# Designing a minibinder against VacJ

The target is VacJ from an unclassified Leptospira, possibly a single domain of it: MKVLKLRGNMSIINRSTIILFHKKPLIEWQNSIFPEDTMEYEEDFFQNDQAHVYLIPEFDFEENVDTWLKENYIHIFEDVLEDWCTNEALWPKNLTYAMFKDWFHINYQSMVLDTLDEPIIKDDDDDFFEDEED

The starting binder is: SYAGLSLKEKKKVFKDLVKSRVPSVKMRIRVKRVVKELLKIPDPKERAEALRVALMALINKNAPRFQLSPEKRVELVEKIAEILGS

Here is the predicted structure of the unmutated complex.
């Protein structure tokens, strides 16, 4: 039995995605904790490699995305904060969903396609170059 | 001098350096991905220059996330090129 394929190597995966584009509050926070190494907020942020992209579950209805984010945003927010500063003492206190939505433009896409045949590799810092033999 | 080390030994020196100098796990992974591709370059001079160019580009785009002063960023890149381009 032949498996029907999308165009070329293209495959639909069983995930949806959110793309987070930071807003001014994130830049202001970063500059407040690293005043010796500040950055400017750029209105054309989508033209650079600054977005945070997360694979999330598929949803039957788009309204379930907001419900899921309300229950799961804290780990995503903390992941972004750690990407900018690993010292948790310098993070904003009392993270809320309202703050999460204020700090990011959240773009939801229901369909993600993989253009490659090869399996997705999930890298880990400890396992990088792990195939070394003594 | 790094010239006397095996590739396995150079990779270990490199991994220890990155772990000590780059606090962000995600930035360490990104550095290691760039290095993994460029280690495929067989000529040491070409490899060293490719490492400098690519790592400076990565660091400049992500400068706050490396949590290093500008001088320390350059020092890190030159050290990596020295270790892996020997």
């Amino acid at each position: 039995m032949k498996v029907l394929k999308l165009r070329g190597n293209m495959s639909i995966i069983n995930r949806s995605t959110i793309i987070l584009f930071h807003k001014k509050p994130l830049i202001e926070w970063q500059n407040s904790i690293f005043p010796e190494d500040t950055m400017e907020y750029e209105e054309d942020f989508f033209q650079n490699d600054q977005a945070h992209v997360y694979l999330i579950p598929e949803f039957d209805f788009e309204e379930n995305v907001d419900t899921w984010l309300k229950e799961n945003y804290i780990h995503i927010f903390e992941d972004v904060l750690e990407d900018w500063c690993t010292n948790e003492a310098l993070w904003p206190k009392n993270l809320t969903y309202a703050m999460f939505k204020d700090w990011f433009h959240i773009n939801y896409q229901s369909m993600v396609l993989d253009t490659l045949d090869e399996p997705i590799i999930k890298d880990d810092d400890d396992d990088f170059f792990e195939d070394e033999e003594d | 001098s790094y010239a006397g080390l095996s590739l396995k030994e150079k990779k270990k020196v490199f991994k220890d350096l990155v772990k000590s100098r780059v606090p962000s796990v995600k930035m360490r992974i990104r550095v290691k991905r760039v290095v993994k591709e460029l280690l495929k370059i067989p000529d040491p001079k070409e490899r060293a220059e490719a490492l400098r160019v690519a790592l400076m580009a990565l660091i400049n785009k992500n400068a706050p996330r490396f949590q290093l002063s500008p001088e320390k960023r350059v020092e890190l890149v030159e050290k990596i090129a020295e270790i892996l381009g020997s």

Nothing here was measured: all structures and binding effects are computational predictions.

## Helix 2 and the target's acidic tail

The first mutant puts methionine in place of the binder's Ile29, which rests on the target's Asp124, and leucine in place of Lys32, which rests on its Phe128. The predicted hold is about the same, so the starting design stays. Both new side chains touch the target's Asp125 and Phe128, apparently without much benefit.

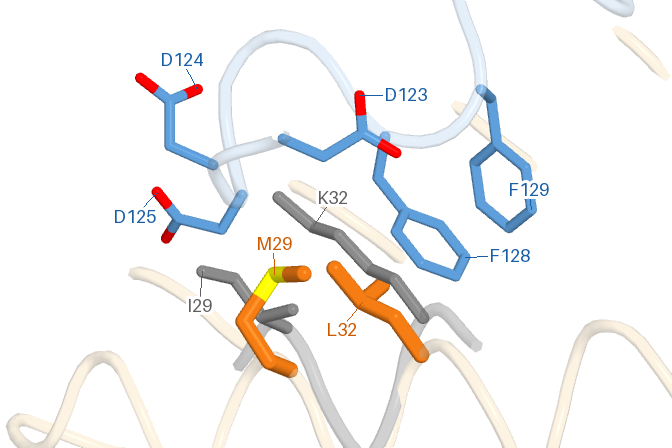
Met29 and Leu32 near the target's Asp124, Asp125 and Phe128, with old side chains gray, new ones orange and target residues blue. In every panel, a dashed line is a polar contact in that particular model; only those that persist from model to model count as bonds in the text.

Next come aspartate in place of Ser24, tyrosine in place of Arg30 and methionine in place of Leu39. Arg30 forms a salt bridge with the target's Asp49, Ser24 grazes Asp83 and Thr86, and Leu39 has no steady partner. Predicted affinity falls, and no reliable bound arrangement emerges. Trading positive charge for negative probably suits this acidic surface poorly.

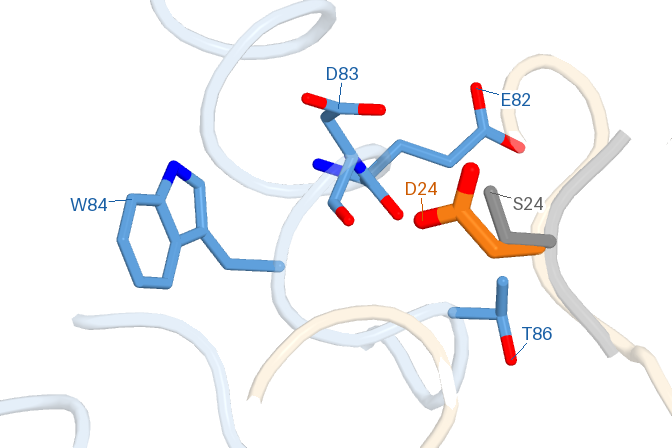
Asp24, overlaid on the earlier pose, near the target's Glu82, Asp83 and Thr86.

Lys26, Arg30 and Arg33 pair with the target's Asp79, Asp49 and Asp123, respectively. With leucine, asparagine and alanine in their places, modelled binding declines. The binder's position becomes uncertain, plausibly because none of the replacements can form a salt bridge.

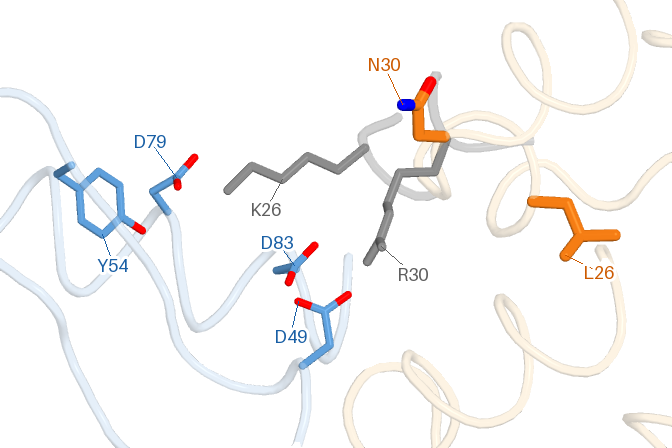
Leu26 and Asn30, overlaid on the earlier pose, near the target's Asp49, Asp79 and Asp83.

Now take arginine in place of Lys26, tyrosine in place of Lys32 and tryptophan in place of Lys36. Lys26 pairs with the target's Asp79, while the other lysines lie against the tail's phenylalanines. The predicted result is little change, and the mutant is set aside. Arg26 preserves the salt bridge and both rings touch Phe129, so the substitutions may simply fill the old roles.

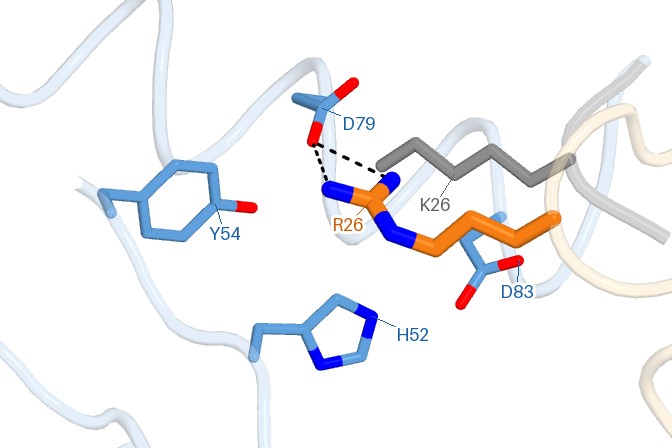
Arg26 among the target's His52, Tyr54, Asp79 and Asp83.

## Helix 3, the following loop and nearby helices

Asn62 only brushes the target's Asp49. With lysine in its place, predicted affinity goes up, making this the best design so far. Lys62 forms a salt bridge with Asp49 and hydrogen-bonds to its backbone. The binder's Arg30 gives up that aspartate, suggesting that the lysine is a better-placed partner.

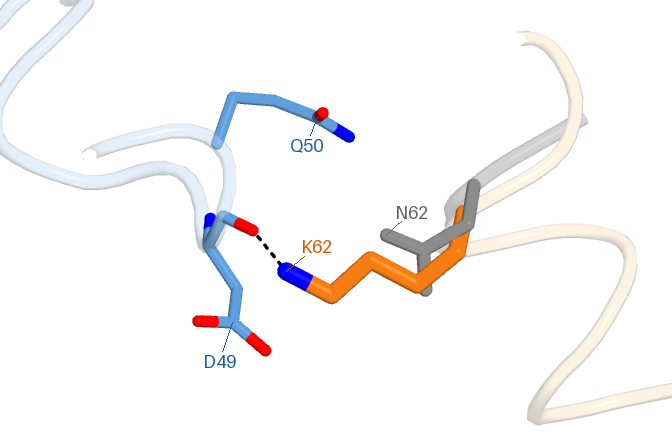
Lys62 beside the target's Asp49 and Gln50.

The next mutant has arginine in place of Lys15, valine in place of Ile29 and isoleucine in place of Arg65. Lys15 touches the target's Phe129 and Glu130, and Ile29 its Asp123 and Asp125. Arg65 hydrogen-bonds to Gln50 and His52 and pairs with Asp83. The predicted grip is looser, with no dependable docking. Isoleucine cannot supply Arg65's polar bonds, making it a likely but unproven culprit.

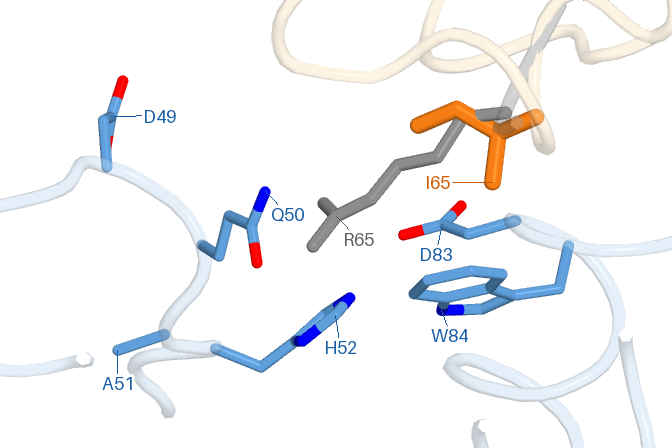
Ile65 near the target's Gln50, His52, Asp83 and Trp84.

Consider alanine in place of Lys62, glutamine in place of Arg65 and methionine in place of Gln67. Lys62 and Arg65 hold the target's Asp49 and Asp83, while Gln67 hydrogen-bonds to Thr86. Predicted affinity drops. Ala62 loses steady contact, Gln65 merely leans on Asp83, and Met67 touches Thr86 without hydrogen bonding. The missing polar bonds probably account for the loss.

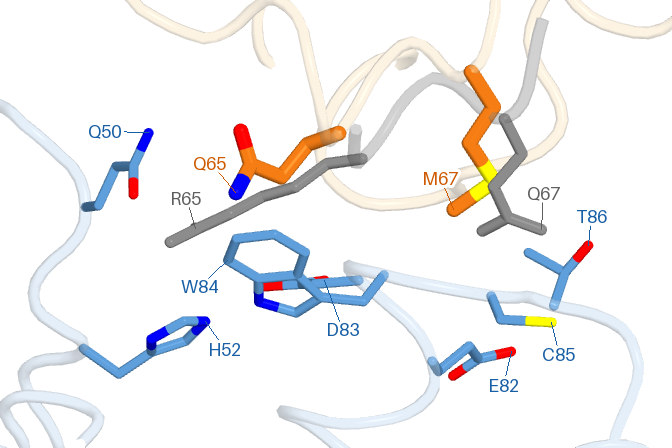
Gln65 and Met67 near the target's Asp83, Trp84, Cys85 and Thr86.

Back on helix 2, Lys32 now pairs with the target's Asp125 and lies against Phe128 and Phe129. When tyrosine alone takes its place, modelled binding holds steady, so lysine stays. Tyr32 hydrogen-bonds to Asp125 and touches both rings, which looks like an even trade.

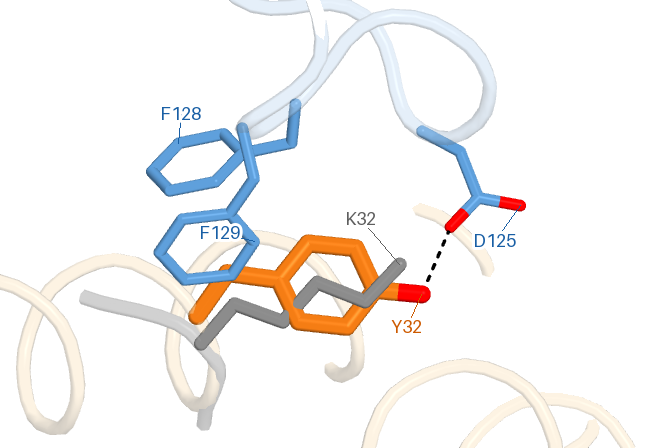
Tyr32 with the target's Asp125, Phe128 and Phe129.

In the loop, the next substitutions are histidine in place of Pro64, which sits on the target's Met39 and Trp84, and glutamate in place of Gln67, which bonds to Thr86. The prediction is better binding, and both carry forward. His64 keeps proline's neighbors and adds hydrogen bonds to Gln30 and Asp37, while Glu67 retains the bonds to Thr86. Histidine's polar ring seems the likelier contributor, though it is never tested alone.

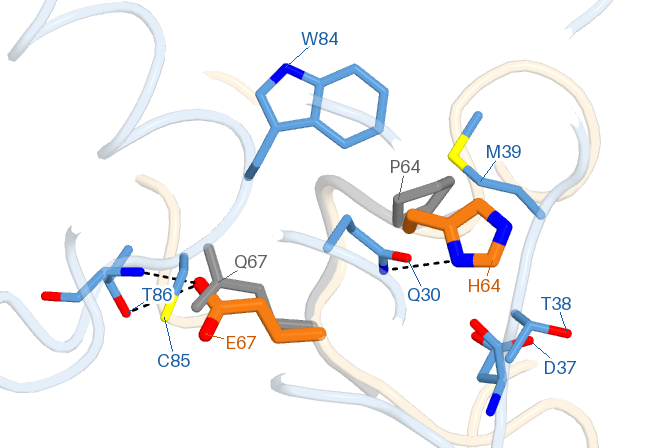
His64 and Glu67 near the target's Gln30, Asp37, Met39, Trp84 and Thr86.

## Around the target's Phe128 and Asp37

Phe14 rests against the target's Phe128, and Arg73 pairs with its Asp37. With leucine in place of Phe14 and asparagine in place of Arg73, predicted affinity goes down. Leu14 still reaches Phe128, but Asn73 finds no lasting partner, pointing to the lost salt bridge.

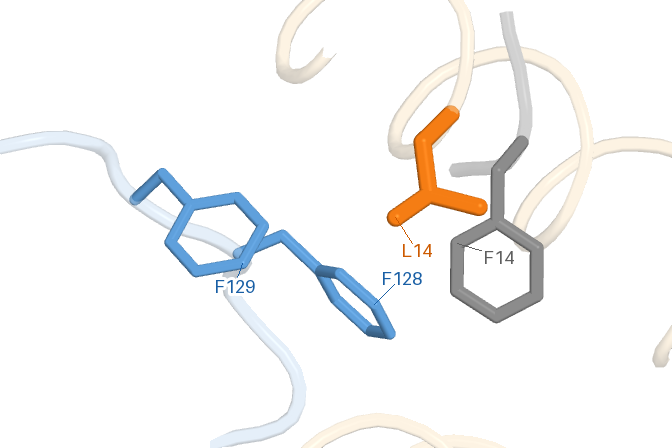
Leu14 beside the target's Phe128 and Phe129.

Next are serine in place of Lys32 and tyrosine in place of Arg33, both of which now form salt bridges with the target's Asp123. The modelled hold loosens. Both replacements touch Phe128, and Tyr33 hydrogen-bonds to Asp123, but this apparently cannot make up for removing both charges.

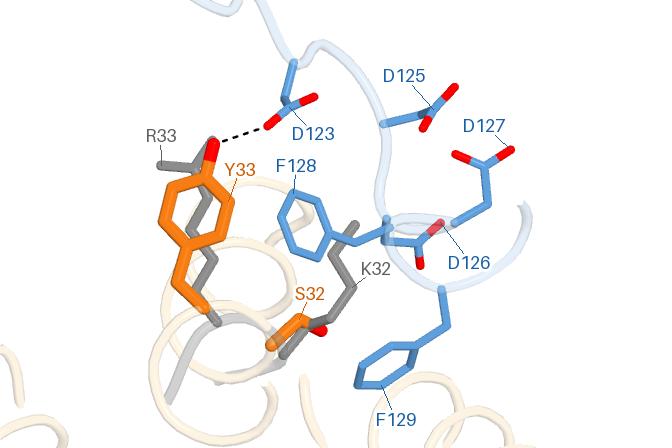
Ser32 and Tyr33 near the target's Asp123, Asp125 and Phe128.

Helix 1 then receives alanine in place of Phe14, glutamine in place of Lys15 and arginine in place of Lys19. Phe14 and Lys15 contact the target's Phe128, while Lys19 hardly reaches Asp126. Predicted affinity rises, and this becomes the best design so far. Gln15 hydrogen-bonds to Phe128's backbone, Arg19 pairs with Asp126, and the binder's Lys8 and Lys12 now touch Phe129. Ala14 only skims Phe128, so its small size may let the tail settle differently.

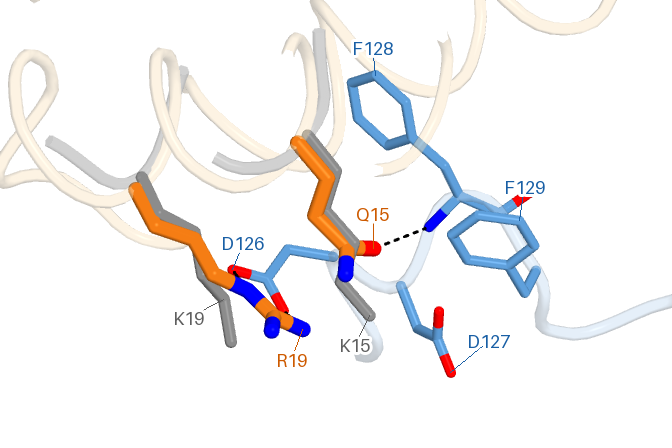
Gln15 and Arg19 along the target's Asp126, Asp127, Phe128 and Phe129.

Arg19 now holds the target's Asp126, and Lys26 holds Asp79 and Asp83. When glutamate is introduced in place of Arg19 and alanine in place of Lys26, predicted binding declines sharply. No convincing complex forms, probably because the salt bridges are gone and Glu19 would face a run of like charges.

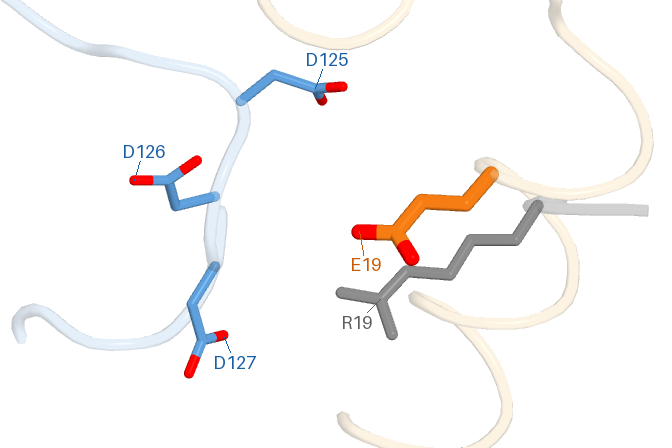
Glu19 near the target's Asp125, Asp126 and Asp127.

## Around the target's Asp83 and Thr86

The following mutant has glutamine in place of Met27 and proline in place of Ser69, neither of which steadily touches the target. The prediction is better binding, and both are kept. Gln27 hydrogen-bonds to the target's Asp83, which loses its salt bridge to Lys26. Pro69 makes no lasting contact but may stiffen the binder's loop. Either substitution could be responsible.

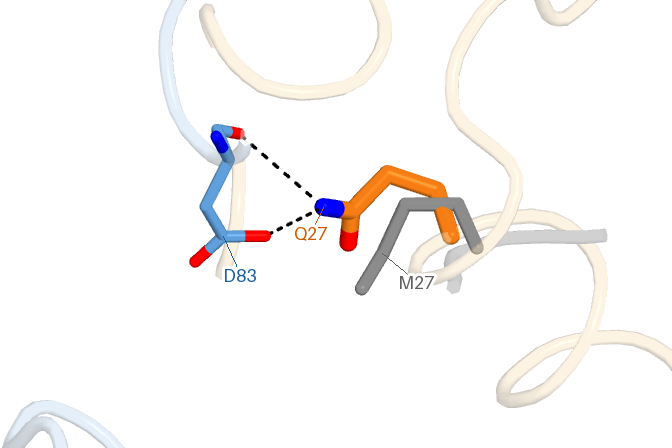
Gln27 beside the target's Asp83.

Lys8 and Lys12 lie against the target's Phe129, and Glu67 bonds to Thr86. With glycine in place of Lys8, leucine in place of Lys12 and aspartate in place of Glu67, predicted affinity goes down steeply. Leu12 and Asp67 keep the old partners, so contacts hardly explain the size of the drop. Gly8 nearly loses Phe129 and may also destabilize helix 1.

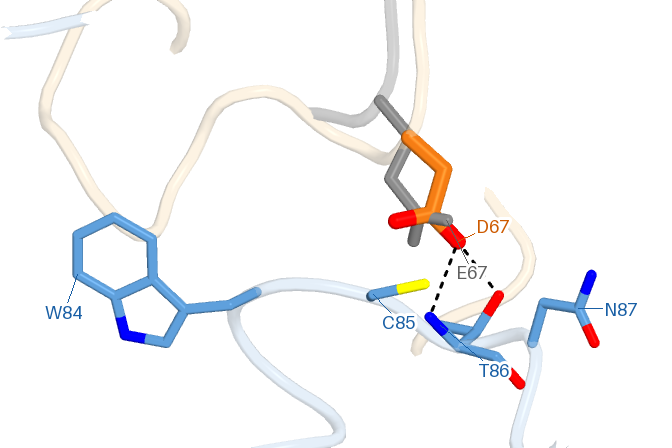
Asp67 near the target's Cys85, Thr86 and Asn87.

Another mutant brings methionine in place of Ser24, valine in place of Ile29 and leucine in place of Lys61. Ser24 grazes the target's Asp83 and Thr86, Ile29 lines Asp124 through Asp126, and Lys61 hydrogen-bonds to Asn48 and Gln50. The predicted hold is far looser, and the binder has no well-defined placement. Leucine cannot make lysine's side-chain bond to Asn48, though valine at 29 also featured in an earlier setback.

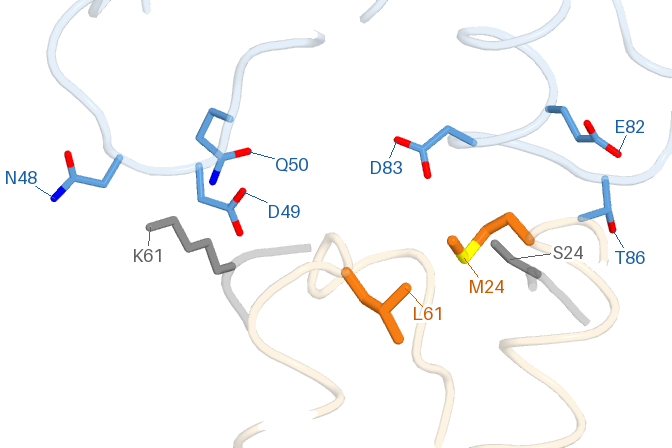
Met24 and Leu61, overlaid on the earlier pose, near the target's Asn48, Gln50, Asp83 and Thr86.

## The whole interface

The best design overall carries Ala14, Gln15, Arg19, Gln27, Lys62, His64, Glu67 and Pro69. It is predicted to bind far better than the start, with a confidently modelled interface.

Its sequence is: SYAGLSLKEKKKVAQDLVRSRVPSVKQRIRVKRVVKELLKIPDPKERAEALRVALMALINKKAHRFELPPEKRVELVEKIAEILGS

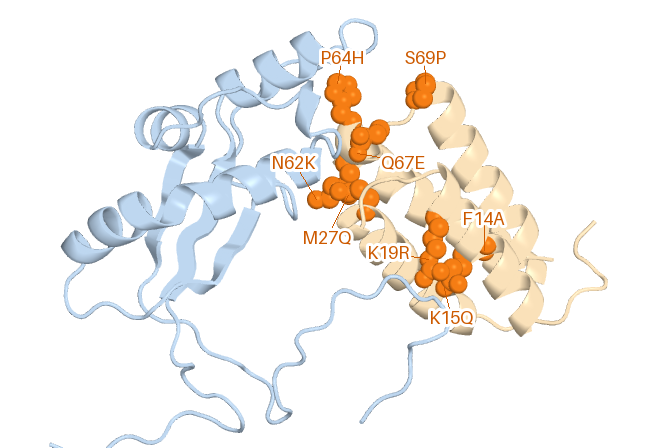
The final complex, with the target pale blue, the binder pale orange and side chains that differ from the start as orange spheres.

The predictions favor positive side chains facing the target's aspartates: Arg19 for Asp126, lysine or arginine at 26 for Asp79, Lys62 for Asp49, Arg65 for Asp83 and Arg73 for Asp37. Only Lys62's benefit is shown in isolation.

They also favor hydrogen-bonding side chains, with Gln15 at the target's Phe128 backbone, Gln27 at Asp83, Lys61 at Asn48, His64 at Gln30 and Asp37, and glutamate or glutamine at 67 for Thr86. Long side chains on helix 1 cradle Phe128 and Phe129, while extra aromatic bulk at 32 and 36 brings no predicted gain.

Judging from combined substitutions, the things to avoid are stripping out salt bridges, placing acids at 19 or 24, and putting glycine at 8 or valine at 29.